# Designing a minibinder for a glutamine amidotransferase type-2 domain

The target is a glutamine amidotransferase type-2 domain-containing protein.

Target sequence: MFAHNGCVDRDALLLRLEERYIREISGETDSEVYFYWILQCIEERGVHGIEEAVREAARGSGGLNFLLSDGRELYAFRYGRSLYMLRRDPGCGELQHTSGETGAMLKSKLLKGEKAVLICSEKLTSDESWEEVRDGNLLVVDGNLNVKKGKIL

Starting binder: MEKVRSKIKKIDKEKGEITIIAYDEKTGEILVELTRKVKDGKPRKLLLAINLAPPNIIIYISTKLLEQ

Here is the predicted structure of the unmutated complex.
């Protein structure tokens, strides 16, 4: 799973991709090329490859924010666009919140009885303490909701 | 590991709203519902991940679904 908020230099990153990744590209968006560039760097250097991936992508202009998951861990990177994190404790009723900023409405029964980490491009609630993810920082959220933070750009 | 999927549930052009759901692929149970305003024919971009433990479930919602 991958999602990007921002812009990268699609053609510049294409020149960095090995053919095996180029063959996987099915669309024309810059975000798809950014995804495969990140994957290539991770395959070569593990999670430390993410630093190389974003450093090269930063040569373009625009936001580099992404969410990336293999279903076990969540990687969240902030650069050039907003990104926030919220830790929520269990014991609340069914979640139903409307964002004061955007009017977005979030409903979920899952958040009633579970601890949660929410990572979102905006603050979804006005009465909770969302933490801003600082520019250049990568968050890694593991299966136990431990959050590791590191400046990589 | 549960398989969670997202899709567009509803587009309300009169209210200028879009509703996206994340649901359990096996049971069809709606786990998360997000309704957003649409501006200039497109919703404002949103990235959202919700991590739950236990069980370890990652729910993902993105408005990029409208750009396909």
């Amino acid at each position: 799973m991958f999602a990007h908020n921002g812009c990268v230099d699609r053609d510049a990153l294409l020149l960095r991709l090995e053919e095996r990744y180029i063959r996987e590209i099915s669309g024309e968006t810059d975000s798809e090329v950014y995804f495969y560039w990140i994957l290539q760097c991770i395959e070569e250097r593990g999670v430390h490859g993410i630093e190389e991936a974003v450093r090269e992508a930063a040569r373009g202009s625009g936001g580099l924010n992404f969410l990336l998951s293999d279903g076990r861990e969540l990687y969240a990177f902030r650069y050039g666009r907003s990104l926030y994190m919220l830790r929520r404790d269990p014991g609340c009723g069914e979640l139903q919140h409307t964002s004061g900023e955007t009017g977005a409405m979030l409903k979920s029964k899952l958040l009633k009885g579970e601890k949660a980490v929410l990572i979102c491009s905006e603050k979804l609630t006005s009465d909770e303490s969302w933490e801003e993810v600082r520019d250049g920082n990568l968050l890694v959220v593991d299966g136990n909701l431990n959050v590791k933070k590191g400046k990589i750009l | 590991m549960e398989k969670v999927r997202s899709k567009i549930k509803k587009i309300d052009k009169e209210k200028g709203e879009i509703t996206i759901i994340a649901y359990d692929e096996k049971t069809g149970e709606i786990l998360v519902e997000l309704t957003r305003k649409v501006k200039d024919g497109k919703p404002r971009k949103l990235l959202l991940a919700i991590n739950l433990a236990p069980p370890n479930i990652i729910i993902y919602i993105s408005t990029k679904l409208l750009e396909q």

All structures and binding outcomes here come from computer prediction, and none has been measured.

## The third and fourth strands

Is a variant with M to F at position 1 and L to E at position 34 worse at binding than our baseline, the starting binder? Yes, it is predicted to be worse. Binder M1 has no lasting target contact, while L34, in the third strand, rests on target L106. A charge beside that leucine is plausibly costly, but the variant has no reliable pose to inspect.

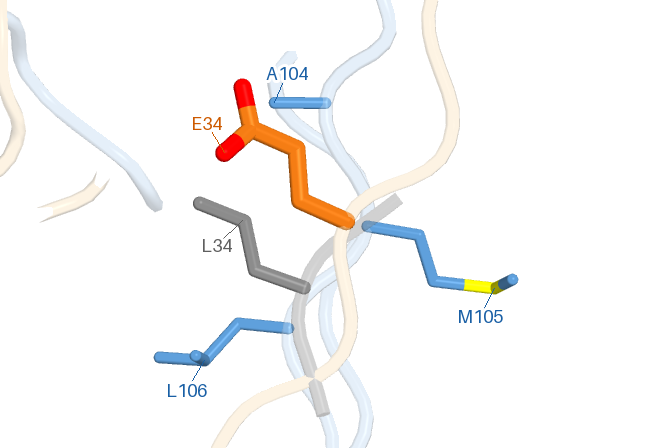
L to E at position 34, overlaid on the baseline pose near target A104, M105 and L106, with the old side chain gray, the new one orange and the target blue. In every panel, a dashed line is a polar contact in that particular model; only those that persist from model to model count as bonds in the text.

Is the interaction likely to be reinforced by L to I at position 31 and L to R at position 46? No, it is likely undermined. Binder L31 lies against target L110 and hydrogen-bonds through its backbone to S108, while binder L46 touches target C120 and E122. The variant cannot be placed with confidence, so either replacement could be responsible.

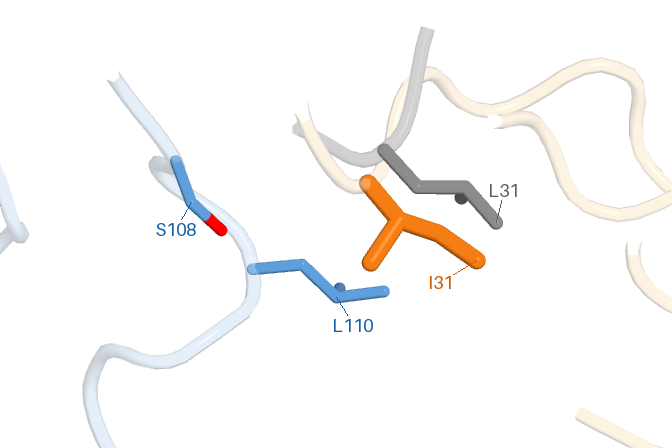
L to I at position 31, near target S108 and L110.

Can we order K to P at position 45 with L to T at position 47 without worrying about losing binding? Yes, predicted binding improves, and this becomes the baseline. Binder position 45 only grazes the target, before and after. T47, in the fourth strand, gives up leucine's contacts with target A3, H4, N5 and L67 but keeps the hydrogen bonds to S121. Threonine suits strands and proline stiffens loops, so the gain may come from a steadier backbone.

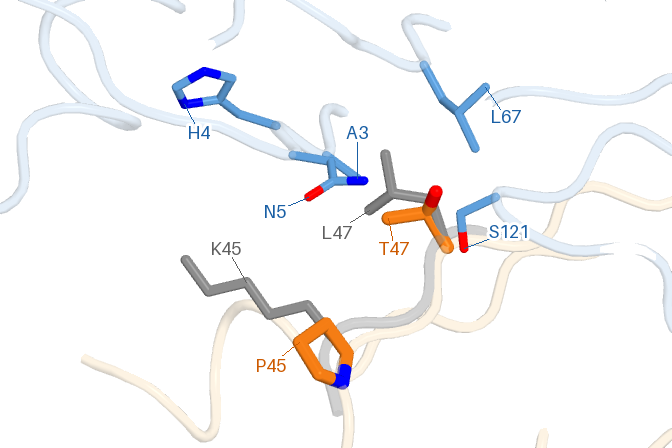
L to T at position 47 and K to P at position 45, with target A3, H4, N5, L67 and S121.

Does A to M at position 49, with E to N at position 67, strengthen binding? No, modelled binding gets weaker. Binder position 67 stays clear of the target. M49 keeps alanine's contact with target L74 and backbone pairing with I119, and also reaches M1 and L67. However, binder T35, R36 and N51 lose packing, which suggests that the longer side chain unsettles the fit.

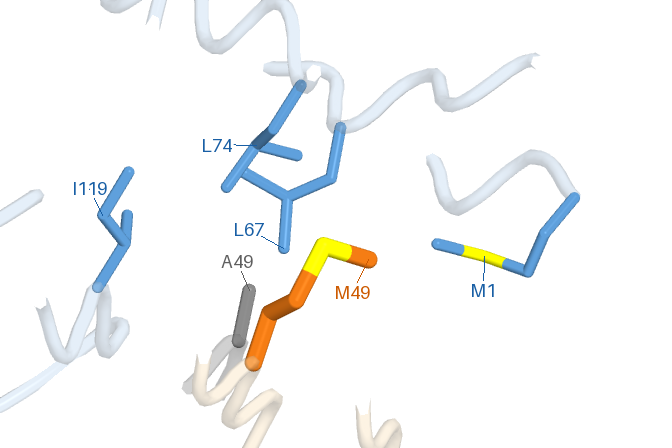
A to M at position 49, among target M1, L67, L74 and I119.

Is binding enhanced by L to V at position 46 together with A to M at position 49? No, it is predicted to diminish, and no dependable pose emerges. Valine shortens the side chain that meets target C120 and E122, while methionine again adds bulk beside L74. The recurrence makes binder M49 a suspect, though it is not tested alone.

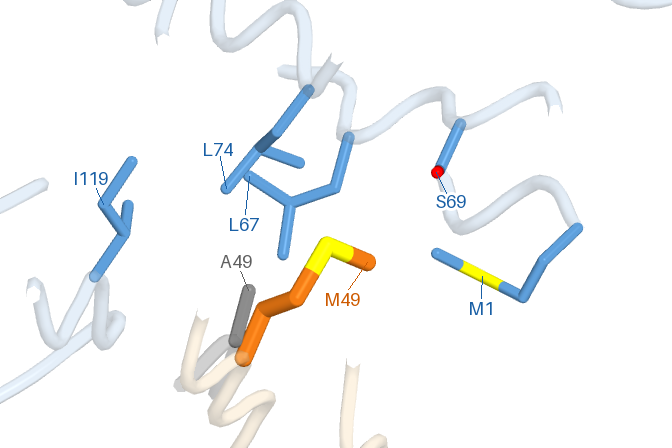
A to M at position 49, with target M1, L67, S69, L74 and I119.

## The end of the fourth strand and the loops

With E to G at position 33, A to S at position 49, A to Y at position 53 and P to K at position 55, does the variant retain, exceed or fall short of the baseline's binding? It far exceeds it in the prediction, and all four are carried forward.

Binder G33 and S49 preserve the backbone pairing with target K107 and I119. Where alanine packed only against target L145, the broad ring of binder Y53 also covers K115 and N144. Binder K55, replacing a proline with no stable contact, lies along target L110 and E114 and makes a backbone hydrogen bond with E114. This wider footprint is a plausible explanation, but the credit belongs to the group.

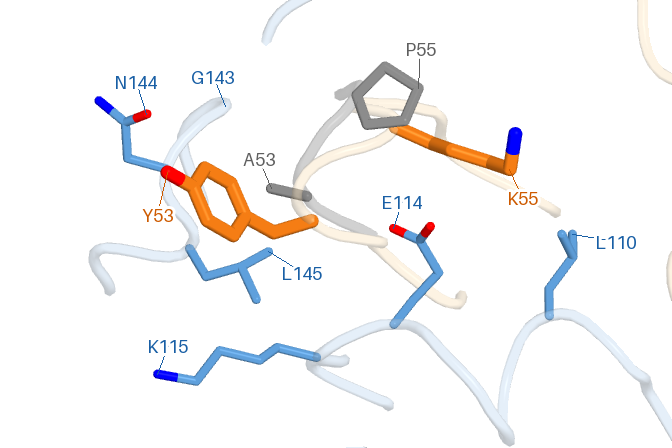
A to Y at position 53 and P to K at position 55, with target L110, E114, K115, N144 and L145.

Is a variant with R to H at position 44 and L to H at position 66 worse at binding than the baseline? Yes, it is computed to be worse. Binder H66 engages target F2, E32 and F35, where leucine had no regular partner. H44, shorter than arginine and mostly uncharged, loses both the contact with target T102 and the salt bridge to E122. That loss may outweigh the new contacts.

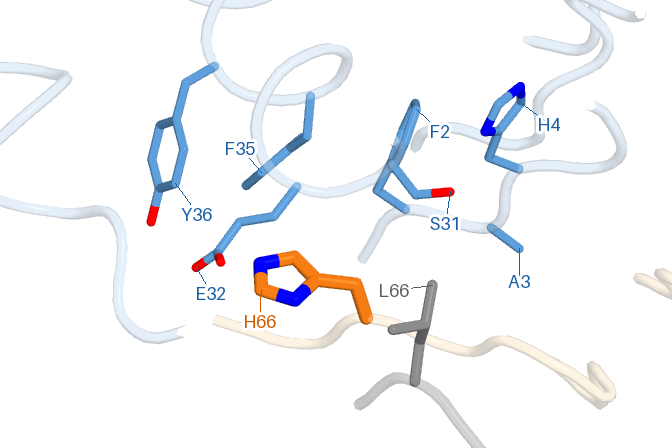
L to H at position 66, near target F2, S31, E32 and F35.

Is the interaction likely to be reinforced by Y to F at position 53 and E to S at position 67? No, it is likely undermined. Binder S67 merely brushes target F2. F53 keeps its backbone pairing with target K115 and its contacts with N144 and L145, but no longer packs against K115. Tyrosine's hydroxyl may help seat the ring at this partly polar site.

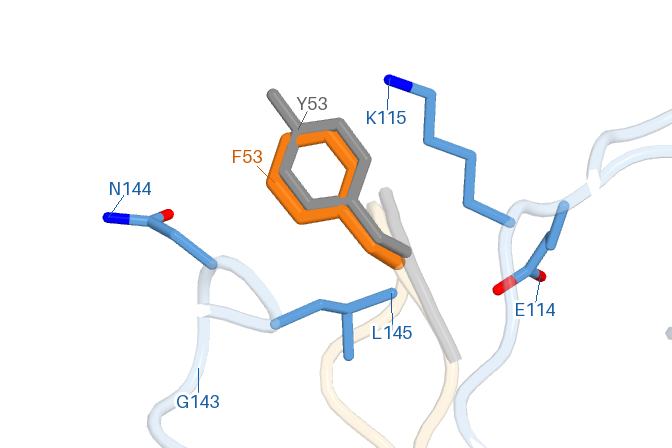
Y to F at position 53, beside target K115, N144 and L145.

## Side chains along the sheet

Can we safely order S to N at position 49 with N to R at position 56? No, binding is expected to drop sharply, and the pose becomes uncertain. Binder S49 sits against target L74, where a larger polar amide may fit poorly. Binder N56, in the fifth strand, lies on target G143, and a long, charged arginine could be disruptive there too.

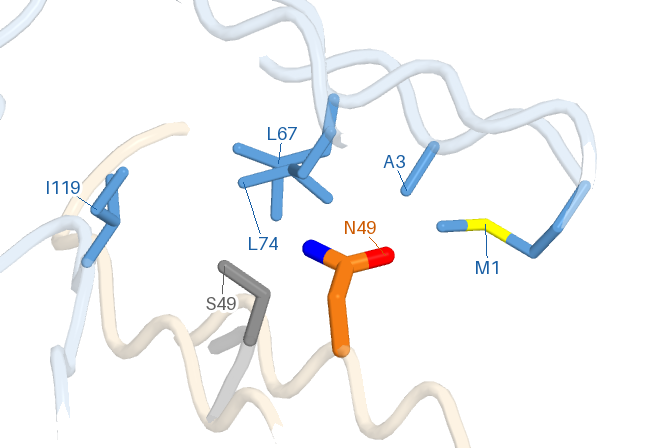
S to N at position 49, overlaid on the baseline pose near target M1, L67, L74 and I119.

Do R to Y at position 36, K to F at position 37, I to L at position 50 and Y to F at position 60 strengthen binding? No, predicted binding is much weaker, with no trustworthy pose. The replacements remove the charge that binder R36 pairs with target E122 and the hydroxyl that binder Y60 offers target S69. They also alter the side chains against target T102, G103 and L118, so no single cause stands out.

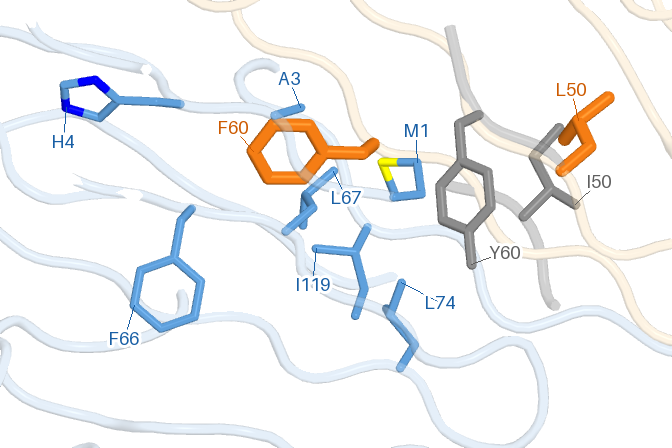
Y to F at position 60 and I to L at position 50, overlaid on the baseline pose with target M1, A3, L67 and I119.

Is binding enhanced by R to K at position 36, K to T at position 37, L to K at position 48 and Q to P at position 68? No, it is greatly diminished in the model, which finds no convincing pose. Binder position 36 keeps its charge, position 37 loses its own near target G103, and position 68 had no firm contact. Binder L48 nestles among target L106, L118, C120 and L124, so burying lysine there is the likeliest problem.

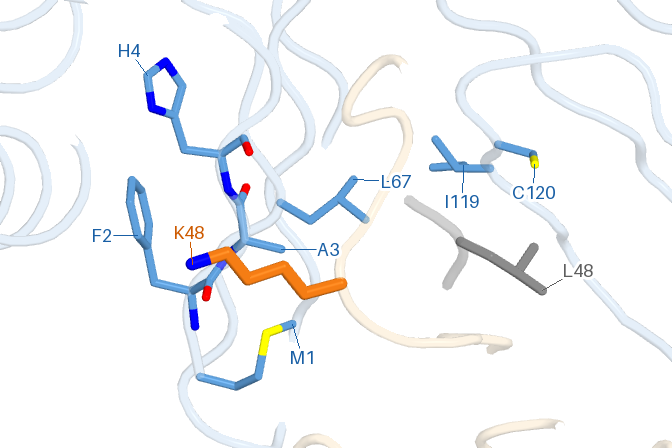
L to K at position 48, overlaid on the baseline pose with target A3, L67, I119 and C120.

With L to Y at position 34, N to M at position 51, P to Y at position 54 and Y to N at position 60, does the variant retain, exceed or fall short of the baseline's binding? It is predicted to fall far short.

Both new tyrosines find extra contacts, while binder N60 loses target S69. More telling, the pose shifts: binder position 51 pairs with target I119 instead of V117, and binder S49 takes over S121 from T47. The strand has slipped by two residues, which probably costs more than the added contacts return.

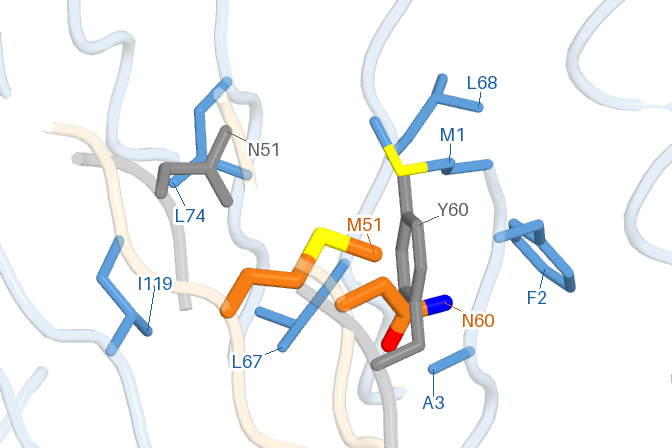
N to M at position 51 and Y to N at position 60, with the old binder overlaid on the new pose near target M1, F2, L67, L74 and I119.

Is a variant with V to A at position 32 and N to M at position 51 worse at binding than the baseline? No, it is predicted to be better, and it becomes the baseline. Binder A32 only skims target L106, which valine touched more fully. This time M51 stays paired with target V117, and it extends asparagine's contact with V141 to E73, L74 and L145. A flexible, nonpolar side chain seems to suit this largely hydrophobic patch when the strand stays in register.

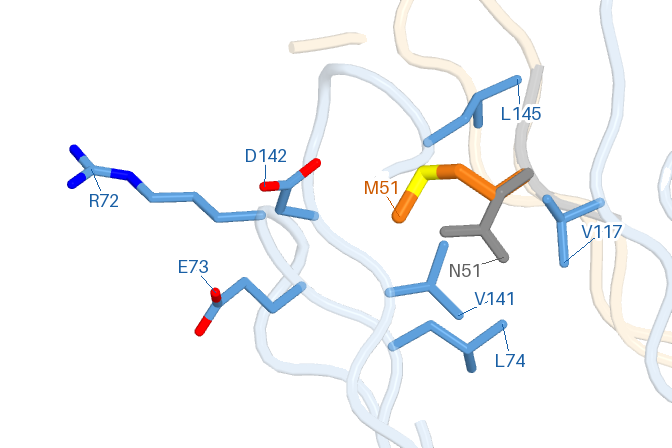
N to M at position 51, among target E73, L74, V117, V141 and L145.

Is the interaction likely to be reinforced by S to M at position 49 and I to N at position 61? No, it is likely undermined severely. Binder N61 hardly reaches target F2. M49 spreads from target L74 to M1, L67, L68 and S69, but binder R36 loses its bonds to target T102 and E122, and binder K37 its pairing with G103. Bulk at position 49 again appears to loosen the third strand.

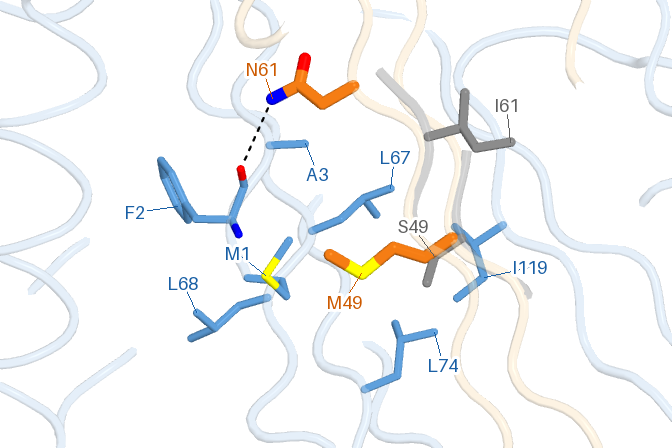
S to M at position 49 and I to N at position 61, with target M1, F2, L67, L68 and L74.

Can we order A to L at position 32, R to Y at position 36, L to F at position 48 and I to L at position 59 without risking binding? No, predicted binding falls steeply, and the binder has no well-defined pose. Binder A32 and I59 make only glancing contacts. The stronger suspects are Y36, which cannot form arginine's salt bridge to target E122, and F48, which may be too large for the space between target L106, L118, C120 and L124.

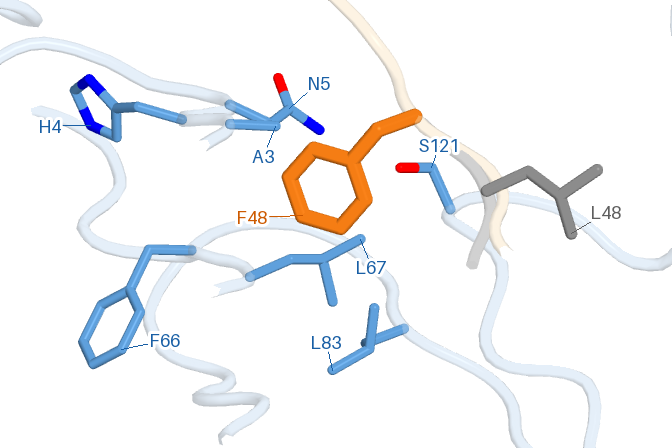
L to F at position 48, shown with target A3, H4, N5, L67 and S121.

## The loops and neighbouring strands

Do R to H at position 44 and P to R at position 54 strengthen binding? No, computed binding gets weaker. Binder R54 hydrogen-bonds to target G143 and N144, where proline only brushed E114, but neighbouring binder L52 and K55 lose some packing. Binder R44 bridges to target E101 in this baseline, and H44 trades that charge pair for packing and a hydrogen bond to its backbone. Both variants with H44 give up a salt bridge, hinting that the charge matters.

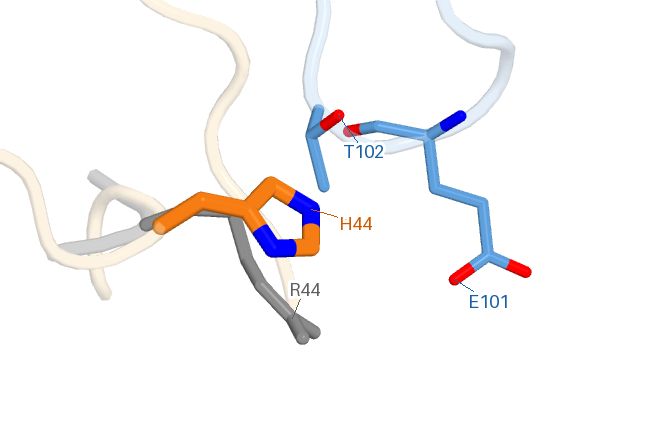
R to H at position 44, beside target E101 and T102.

Is binding enhanced by L to V at position 46 and Y to L at position 60? No, it is essentially unaltered in the prediction, and the baseline stays. Binder V46 loosens its hold on target C120 and E122, while L60 keeps target M1 and L67 and exchanges A3 for F2. Both positions seem to tolerate a smaller hydrophobic residue, which points further to M49 in the earlier variant containing V46.

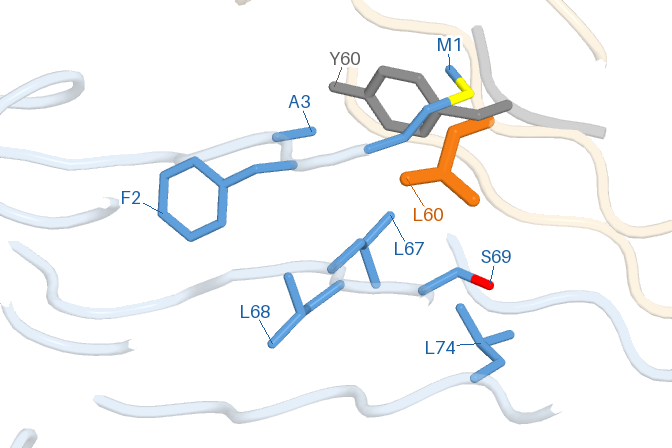
Y to L at position 60, near target M1, F2, A3 and L67.

With K to R at position 37 and L to K at position 48, does the variant retain, exceed or fall short of the baseline's binding? It is expected to fall far short, and no credible pose is found. Arginine is a conservative replacement beside target G103. Lysine again puts a charge among target L106, L118, C120 and L124, making it the more probable cause.

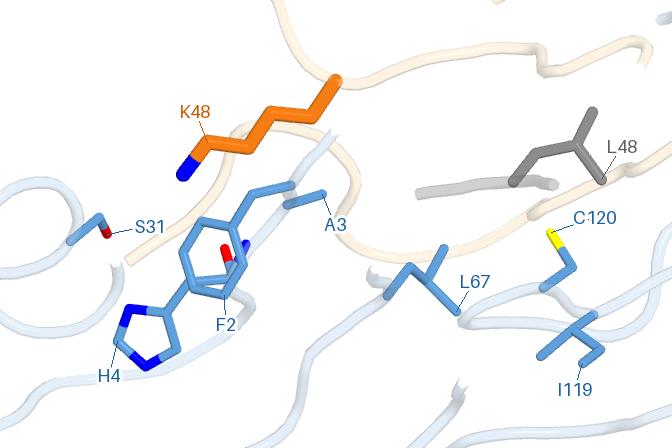
L to K at position 48, overlaid on the baseline pose near target A3, L67, I119 and C120.

## What the target asks of a binder

The best design combines A32, G33, P45, T47, S49, M51, Y53 and K55. It has a confidently modelled interface and is predicted to bind far better than the starting binder.

Final binder: MEKVRSKIKKIDKEKGEITIIAYDEKTGEILAGLTRKVKDGKPRPLTLSIMLYPKNIIIYISTKLLEQ

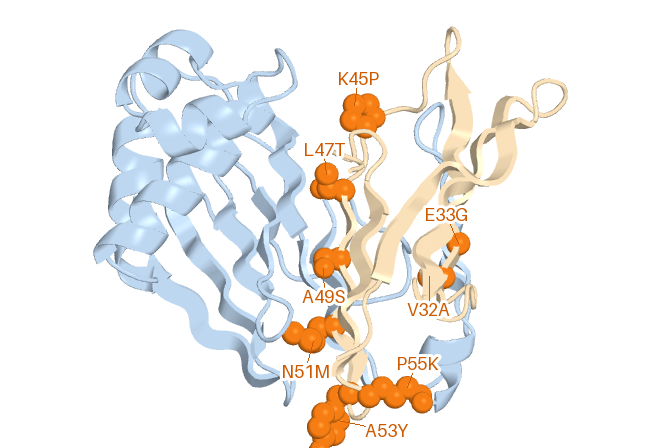
The final complex, with the target pale blue, the binder pale orange and side chains that differ from the start as orange spheres.

The predictions favor a binder that pairs its backbone with two stretches of the target. Binder positions 33, 35 and 37 meet target K107, M105 and G103, while positions 47, 49, 51 and 53 meet S121, I119, V117 and K115.

Most side-chain preferences are inferred from replacements made together. On the binder, they point to leucine at positions 34 and 48, against the hydrophobic surface around target L106, and to a small alanine or serine at 49. Methionine suits position 51, tyrosine suits 53, and 60 accepts tyrosine or leucine. At the margins, the favored design has arginines at 36 and 44 for target E122 and E101, and lysine at 55 beside E114.

The predictions argue against charge at binder positions 34 and 48, extra bulk at 48 and 49, and the loss of either arginine. Added contacts are a poor bargain when they shift the strand pairing or cost a salt bridge.